The starting design is an antibody Fv that sits against a helical face and neighboring loop of a carrier domain-containing protein from Paenibacillus. All structures and binding effects described here are computed, and none has been tested experimentally.

Target: MIERRDRRELEYKVVQIVQALLGTKEVSMETCLLGQHGILDSVTAVALVVQLEQAFEISFGDEDLTLDNLSSAGTIVAFLEKRMDDKDH

Starting design: VH: QVQLVQSGAEVKKPGSSVKVSCKASGYTSTKYILHWVRQAPGQGLEWIGVIFSVFGEIAYNQKFKGRATITADKSTSTAYMELSSLRSEDTAVYYCARIDVGPDLEKLFKFVWGQGTLVTVSS VL: QIQLTQSPSSLSASVGDRVTITCSASSSVATMYWYQQKPGKAPKAWIYKTSNLASGVPSRFSGSGSGTDYTLTISSLQPEDFATYYCQQHNNPPFTFGGGTKVEIK

The two are predicted to dock like this:
Amino acid sequence: MIERRDRRELEYKVVQIVQALLGTKEVSMETCLLGQHGILDSVTAVALVVQLEQAFEISFGDEDLTLDNLSSAGTIVAFLEKRMDDKDH
Amino acid sequence: QVQLVQSGAEVKKPGSSVKVSCKASGYTSTKYILHWVRQAPGQGLEWIGVIFSVFGEIAYNQKFKGRATITADKSTSTAYMELSSLRSEDTAVYYCARIDVGPDLEKLFKFVWGQGTLVTVSS
Amino acid sequence: QIQLTQSPSSLSASVGDRVTITCSASSSVATMYWYQQKPGKAPKAWIYKTSNLASGVPSRFSGSGSGTDYTLTISSLQPEDFATYYCQQHNNPPFTFGGGTKVEIK
Repeated sequence: MIERRDRRELEYKVVQIVQALLGTKEVSMETCLLGQHGILDSVTAVALVVQLEQAFEISFGDEDLTLDNLSSAGTIVAFLEKRMDDKDH
Repeated sequence: QVQLVQSGAEVKKPGSSVKVSCKASGYTSTKYILHWVRQAPGQGLEWIGVIFSVFGEIAYNQKFKGRATITADKSTSTAYMELSSLRSEDTAVYYCARIDVGPDLEKLFKFVWGQGTLVTVSS
Repeated sequence: QIQLTQSPSSLSASVGDRVTITCSASSSVATMYWYQQKPGKAPKAWIYKTSNLASGVPSRFSGSGSGTDYTLTISSLQPEDFATYYCQQHNNPPFTFGGGTKVEIK
């Protein structure tokens, strides 16, 4: 279970990963990443998944991760929290 | 680097099915995007569908919904595209095209096309 | 679905000419991808993510654009550049291609 303080650290780490991938600091928790107004295309979204797997030492494999799960840093954090809770059990 | 080798040319009758294979060989990433694309004689490129290795998702062009089936066998690094209820207008070269996504931020993407598979549908 | 309209559908130009090919999307896309295809051959990746040249692509090629309007430019056309060029969007399925632009050398 991720506590409130741990969530803020997770949010910061996710935003930093996206910033490094895109080479810009103009990314926040609310930035649309994927979707109609997103700054990523599906190719870059796969690269983001690779970076997240390395950073959090997890594997997404063939799981139910969808393009919609990558719509913002907020949705990514929510997905990661759920995934880490399931892995701990 | 990755090479994509496709199965050989096929001659089919209307109403039958064809299954084209696409084998990745050499160095391969587990994180990739694989498209199936076709090109009718003298025509442009037409997108059929895609596998995303990381999303567990296969998406199809609506034009081919119900006739196209894309599958992958991870143990052999081979993808398949099957097209059923063939018609003469399905005569085309069928391509697989793959984007390998690496962990290195400066060399993220490698693009590879298969050599193509001619499928001829005639009576 | 996002439609891509390439202009022109074909062109003839002399060696040394500056050539510009456009790709217009029916709605905004984040980036554009370009492929070169010679007769009887599989397409080759040429430009990815709008402006990045694929490996082995000569520096006379460039890509630019944003939103709905994208271009591929050849600064000084060479005989080996005759080919058909296709754009593709990777924003939303179906990941559509443009209709192609055939470049012929006079």

Heavy and light chain residues are prefixed H: and L:, while target residues have no prefix. Numbering runs sequentially along each chain.

The heavy chain covers a hydrophobic strip formed by Val43, Val46, Ala47, Val49 and Val50, with salt bridges from H:Lys31 to Glu53 and H:Lys74 to Asp62. The light chain hydrogen-bonds to Asp41 and Ser42. This design is the first reference, and any design that improves on the reference replaces it.

The first design combines H:Ile33→Asp in CDR-H1 with H:Val54→Ile in CDR-H2 and is predicted to bind much worse. H:Ile33 rests on Val43 and Val46, which aspartate hardly reaches, while H:Ile54 keeps Val46 but loses Val49. A charge beside the hydrophobic strip is the likelier cause, though the two changes are not separated.

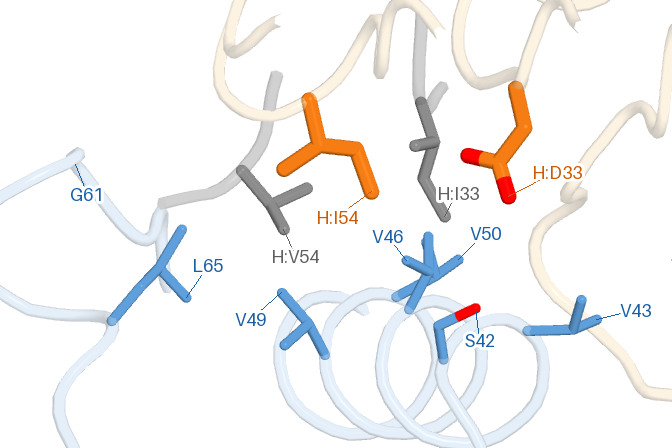
H:Ile33→Asp and H:Val54→Ile near Val43, Val46 and Val49, with old side chains gray, new ones orange and target residues blue. The close-ups each come from a single predicted structure, whose polar contacts are dashed; some don't hold up in repeat predictions, and the text doesn't count them.

Next come H:Phe109→Tyr in CDR-H3 and L:His90→Tyr in CDR-L3, which together are expected to hurt. Both tyrosines keep the old contacts, H:Tyr109 with Val43 and Ala47, and L:Tyr90 with Asp41, Ser42 and Val43. Elsewhere, H:Phe52 leaves Val46 and H:Phe55 trades Leu67 for Ala45, so the added bulk may disturb the wider fit.

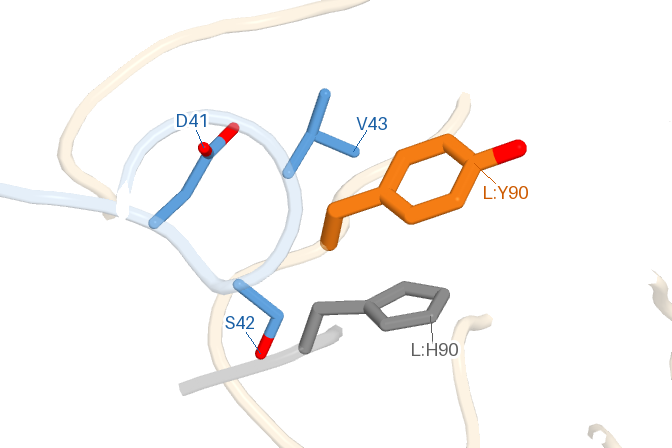
L:His90→Tyr beside Asp41, Ser42 and Val43.

With H:Ile99→Leu in CDR-H3 and L:Ala30→Tyr in CDR-L1, the modelled interaction gets weaker. Leucine still meets Val43, and tyrosine lies against Ile39, which alanine only grazes. However, H:Phe52 loses Val46 and H:Phe109 loses Ala47, suggesting that a gain at the edge does not repay looser central packing.

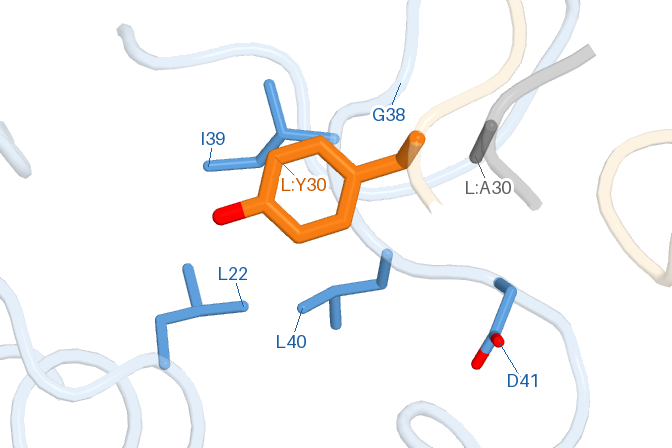
L:Ala30→Tyr near Gly38, Ile39, Leu40 and Asp41.

H:Phe55→Trp in CDR-H2, paired with L:Ala30→Arg, is predicted to be tolerated, leaving binding about the same. Tryptophan keeps Leu65 and gains Val46 but gives up Val49, Leu67 and Leu70, while arginine reaches Ile39. Gains and losses may cancel, and the starting design remains the reference.

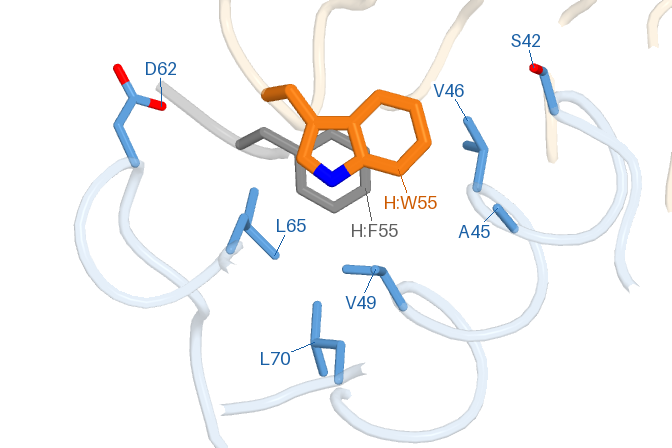
H:Phe55→Trp among Val46, Val49, Leu65 and Leu70.

For H:Gly56→Lys in CDR-H2 together with H:Phe109→Tyr, the predicted effect is positive. Glycine offers little to the nearby acidic residues, whereas lysine forms a salt bridge with Asp62. H:Tyr109 stays on Val43 and Ala47, H:Pro103 gains Gln54, and H:Phe55 exchanges Leu67 and Leu70 for Ala45. The new charge pair is a plausible explanation, although it is not tested alone. Both changes enter the reference.

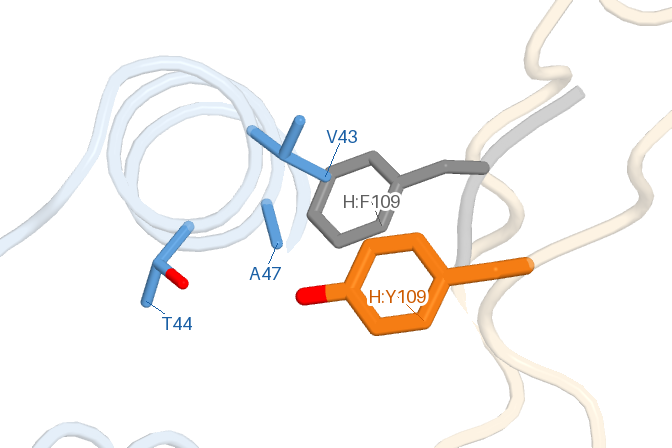
H:Phe109→Tyr beside Val43, Thr44 and Ala47.

Adding H:Val101→Trp in CDR-H3 and L:His90→Tyr is predicted to be very damaging. Tryptophan touches the same Val46, Ala47 and Val50 as valine, and tyrosine finds no new partner either. Meanwhile H:Pro103 loses its backbone hydrogen bond to Gln51 and its contact with Gln54, and H:Phe52 leaves Val46. The larger rings probably crowd a surface that is already filled.

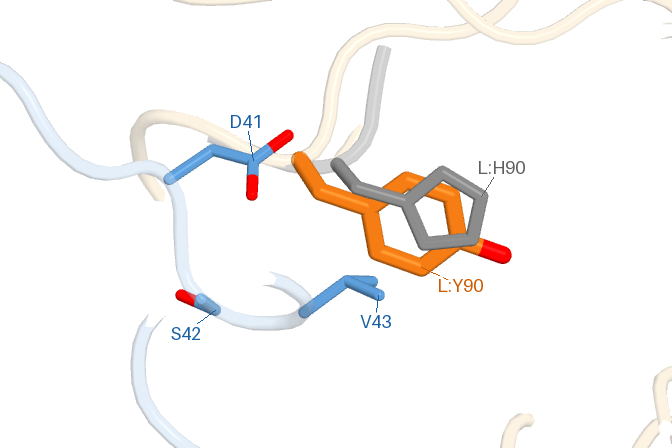
L:His90→Tyr with Asp41, Ser42 and Val43.

The design carrying H:Pro103→Thr in CDR-H3 and L:Phe95→Val in CDR-L3 is predicted to bind worse. Threonine preserves proline's contacts with Gln51 and Gln54, but valine appears too short to replace the phenyl ring against Ser42. Packing of H:Phe52 against Val46 and H:Leu108 against Ala47 also disappears.

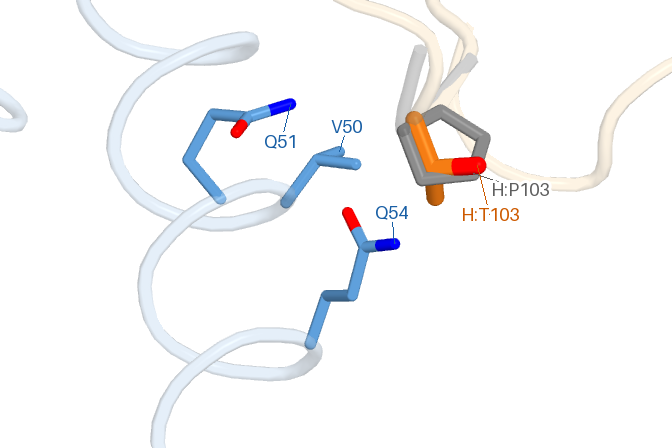
H:Pro103→Thr near Val50, Gln51 and Gln54.

Two glutamines, H:Ile33→Gln and H:Pro103→Gln, have a negative predicted effect. H:Gln33 hydrogen-bonds to Ser42 instead of covering Val43 and Val46. H:Gln103 keeps proline's partners, while H:Leu108 loses Ala47. A polar bond, which must compete with water, seems a poor exchange for hydrophobic burial here.

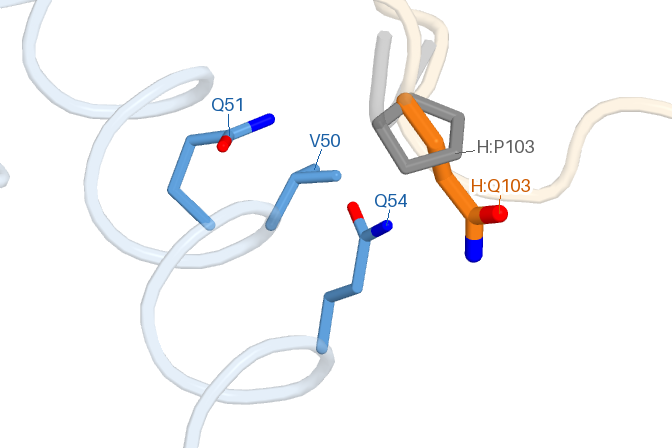
H:Pro103→Gln beside Val50, Gln51 and Gln54.

When H:Lys56→Gly accompanies L:His90→Phe, the modelled interaction gets much weaker. The lysine's salt bridge to Asp62 vanishes, and phenylalanine keeps Val43 and the backbone bonds to Ser42 but loses Asp41. The whole binder also shifts, perhaps because two separate anchors loosen at once.

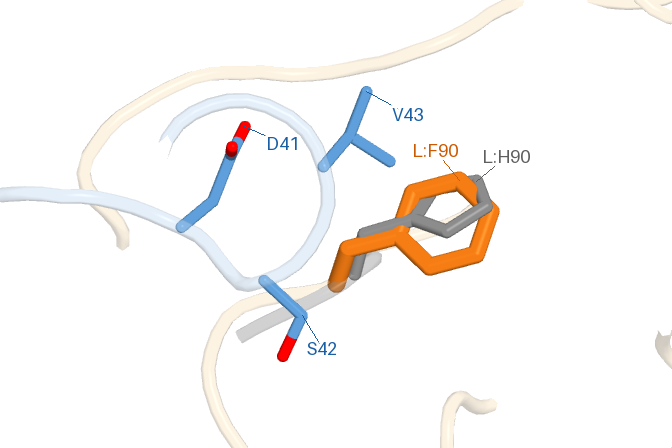
L:His90→Phe near Asp41, Ser42 and Val43.

L:Ala30→Arg returns with L:Lys49→Asn in CDR-L2, and the pair is expected to help. Where alanine only skims the target loop, arginine lies along Gly38 and Ile39 and hydrogen-bonds to the Gly38 backbone. Asparagine loses lysine's bond to the Leu21 backbone in this model. A long hydrogen-bond donor suits a loop's exposed carbonyls, but the same arginine brings no net gain alongside H:Trp55, so its value may depend on its partner. Both changes are carried forward.

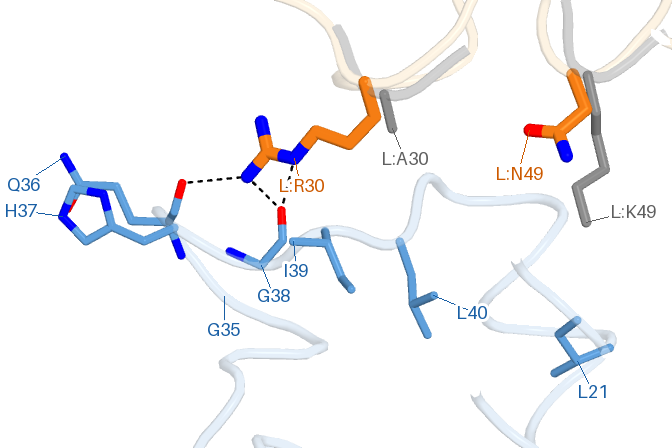
L:Ala30→Arg and L:Lys49→Asn with Leu21 and the loop from Gly35 to Leu40.

Combining H:Tyr109→Leu with L:Asn91→Leu in CDR-L3 is expected to hurt considerably. H:Leu109 holds Val43 but not Ala47, and L:Leu91 presses a nonpolar group against the charged Asp41, which asparagine only brushes. H:Leu108 gains contacts, but H:Phe55 loses Val49 and H:Val101 loses Val46. Both the missing ring and the mismatch at Asp41 could contribute.

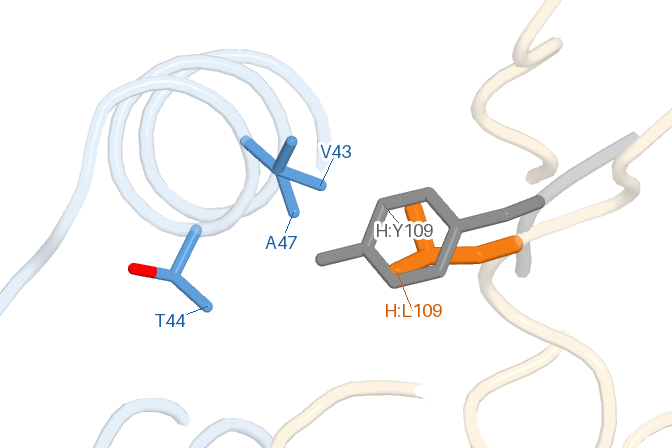
H:Tyr109→Leu beside Val43, Thr44 and Ala47.

Two serines, L:Thr31→Ser in CDR-L1 and L:Asn91→Ser, are predicted to be advantageous. L:Ser31 keeps threonine's hydrogen bond to Asp41, and L:Ser91 stays at the fringe of that residue, as asparagine does. The contacts do not explain the gain. This design becomes the reference.

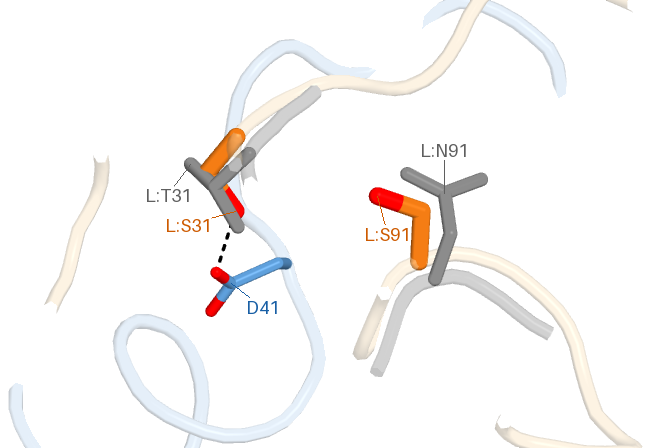
L:Thr31→Ser and L:Asn91→Ser around Asp41.

With H:Phe52→Ile in CDR-H2 and H:Ile99→Asn, the predicted effect is strongly negative. The ring's contact with Ser42 is gone, and asparagine scarcely reaches Val43. H:Phe111 now meets Val43, but H:Pro103 and H:Leu105 both let go of Gln51. Thinner packing at the center may unsettle the rest of CDR-H3.

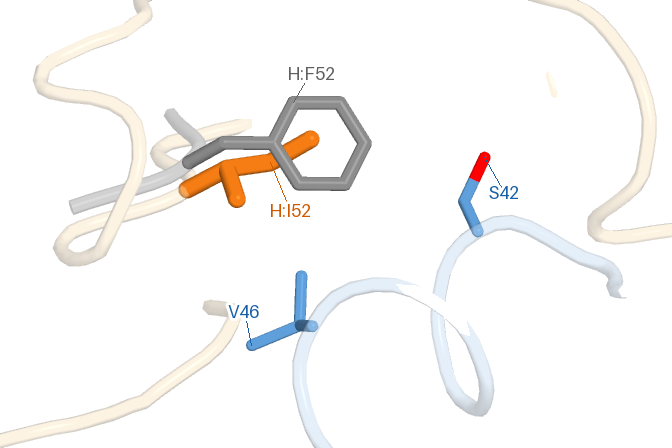
H:Phe52→Ile near Ser42 and Val46.

A design with H:Ile99→Val and the reversal L:Asn49→Lys is predicted to bind worse. Valine, one carbon smaller, no longer holds Val43, and L:His90 loses Asp41. In the current reference L:Asn49 does bond to the Leu21 backbone, so lysine merely reproduces that contact. The lost packing is the more visible explanation.

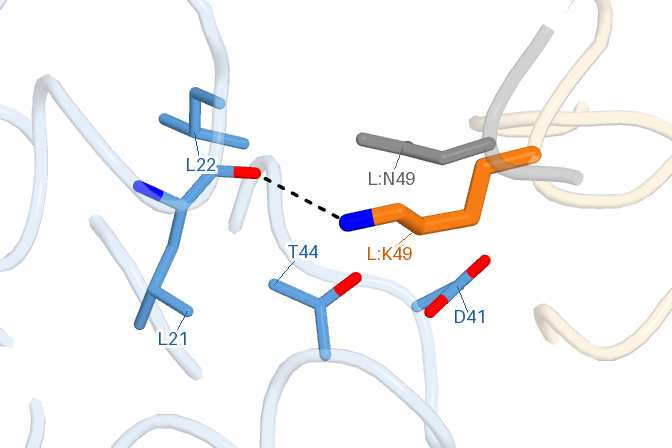
L:Asn49→Lys near Leu21, Leu22 and Thr44.

Pairing H:Ile33→Thr with H:Pro103→His makes the modelled interaction weaker. Threonine loses Val43 and only grazes Val46, while histidine retains Gln51 and Gln54. H:Gly102 gains a backbone bond to Gln51, but H:Leu108 leaves Ala47 and L:Arg30 loses a bond to the Gln36 backbone. As with aspartate and glutamine, a polar replacement for H:Ile33 seems to leave the valines poorly covered.

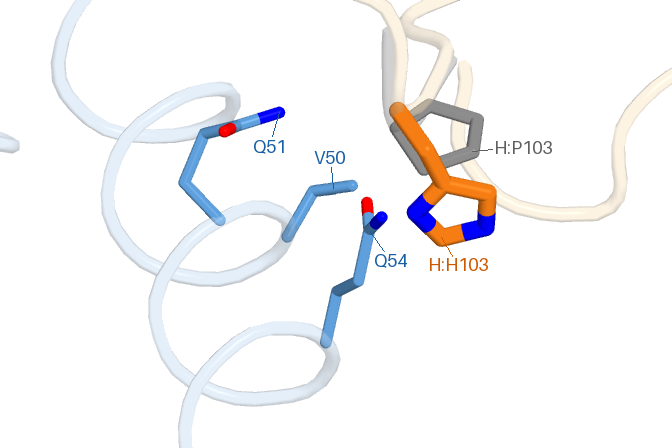
H:Pro103→His beside Val50, Gln51 and Gln54.

The best design overall is the reference with the two serines, which is predicted to bind much better than the start. It carries H:Gly56→Lys, H:Phe109→Tyr, L:Ala30→Arg, L:Thr31→Ser, L:Lys49→Asn and L:Asn91→Ser.

Final design: VH: QVQLVQSGAEVKKPGSSVKVSCKASGYTSTKYILHWVRQAPGQGLEWIGVIFSVFKEIAYNQKFKGRATITADKSTSTAYMELSSLRSEDTAVYYCARIDVGPDLEKLYKFVWGQGTLVTVSS VL: QIQLTQSPSSLSASVGDRVTITCSASSSVRSMYWYQQKPGKAPKAWIYNTSNLASGVPSRFSGSGSGTDYTLTISSLQPEDFATYYCQQHSNPPFTFGGGTKVEIK

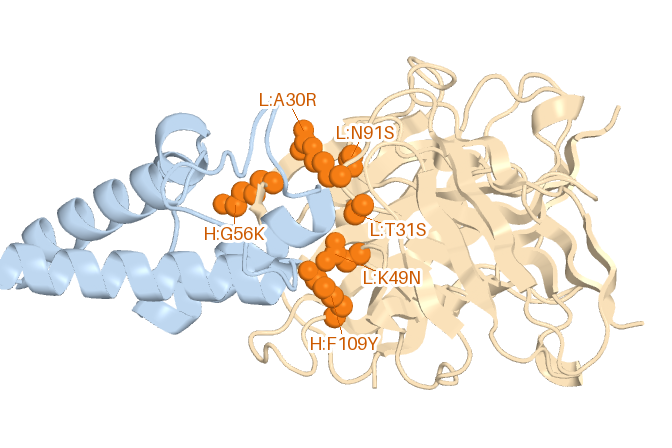
The final complex, with the target pale blue, the binder pale orange and side chains that differ from the start as orange spheres.

Against this target, the predictions favor a closely fitted hydrophobic center. H:Ile33 and H:Ile99 cover Val43, the compact H:Val101 meets Val46, Ala47 and Val50, and the ring of H:Tyr109 spans Val43 and Ala47. The aromatic H:Phe52 and L:Phe95 lie against Ser42, and H:Phe55 extends to Val49 and Leu65.

Around that center, they favor matched polar partners: positive charges at H:Lys31 and H:Lys56 for Glu53 and Asp62, a long donor at L:Arg30 for the loop backbone around Gly38, and L:Asn49 beside Leu21. Asp41 is best served by the small L:Ser31 and L:Ser91 alongside L:Tyr33 and L:His90, and Gln51 by a bond from the CDR-H3 backbone.

Because the changes come in pairs, lessons about single positions remain inferences. With that caution, the predictions argue against polar or shorter residues over the valines, larger rings in place of H:Val101 or L:His90, aliphatic replacements for the central aromatics, a nonpolar side chain in place of L:Ser91, and replacing H:Pro103.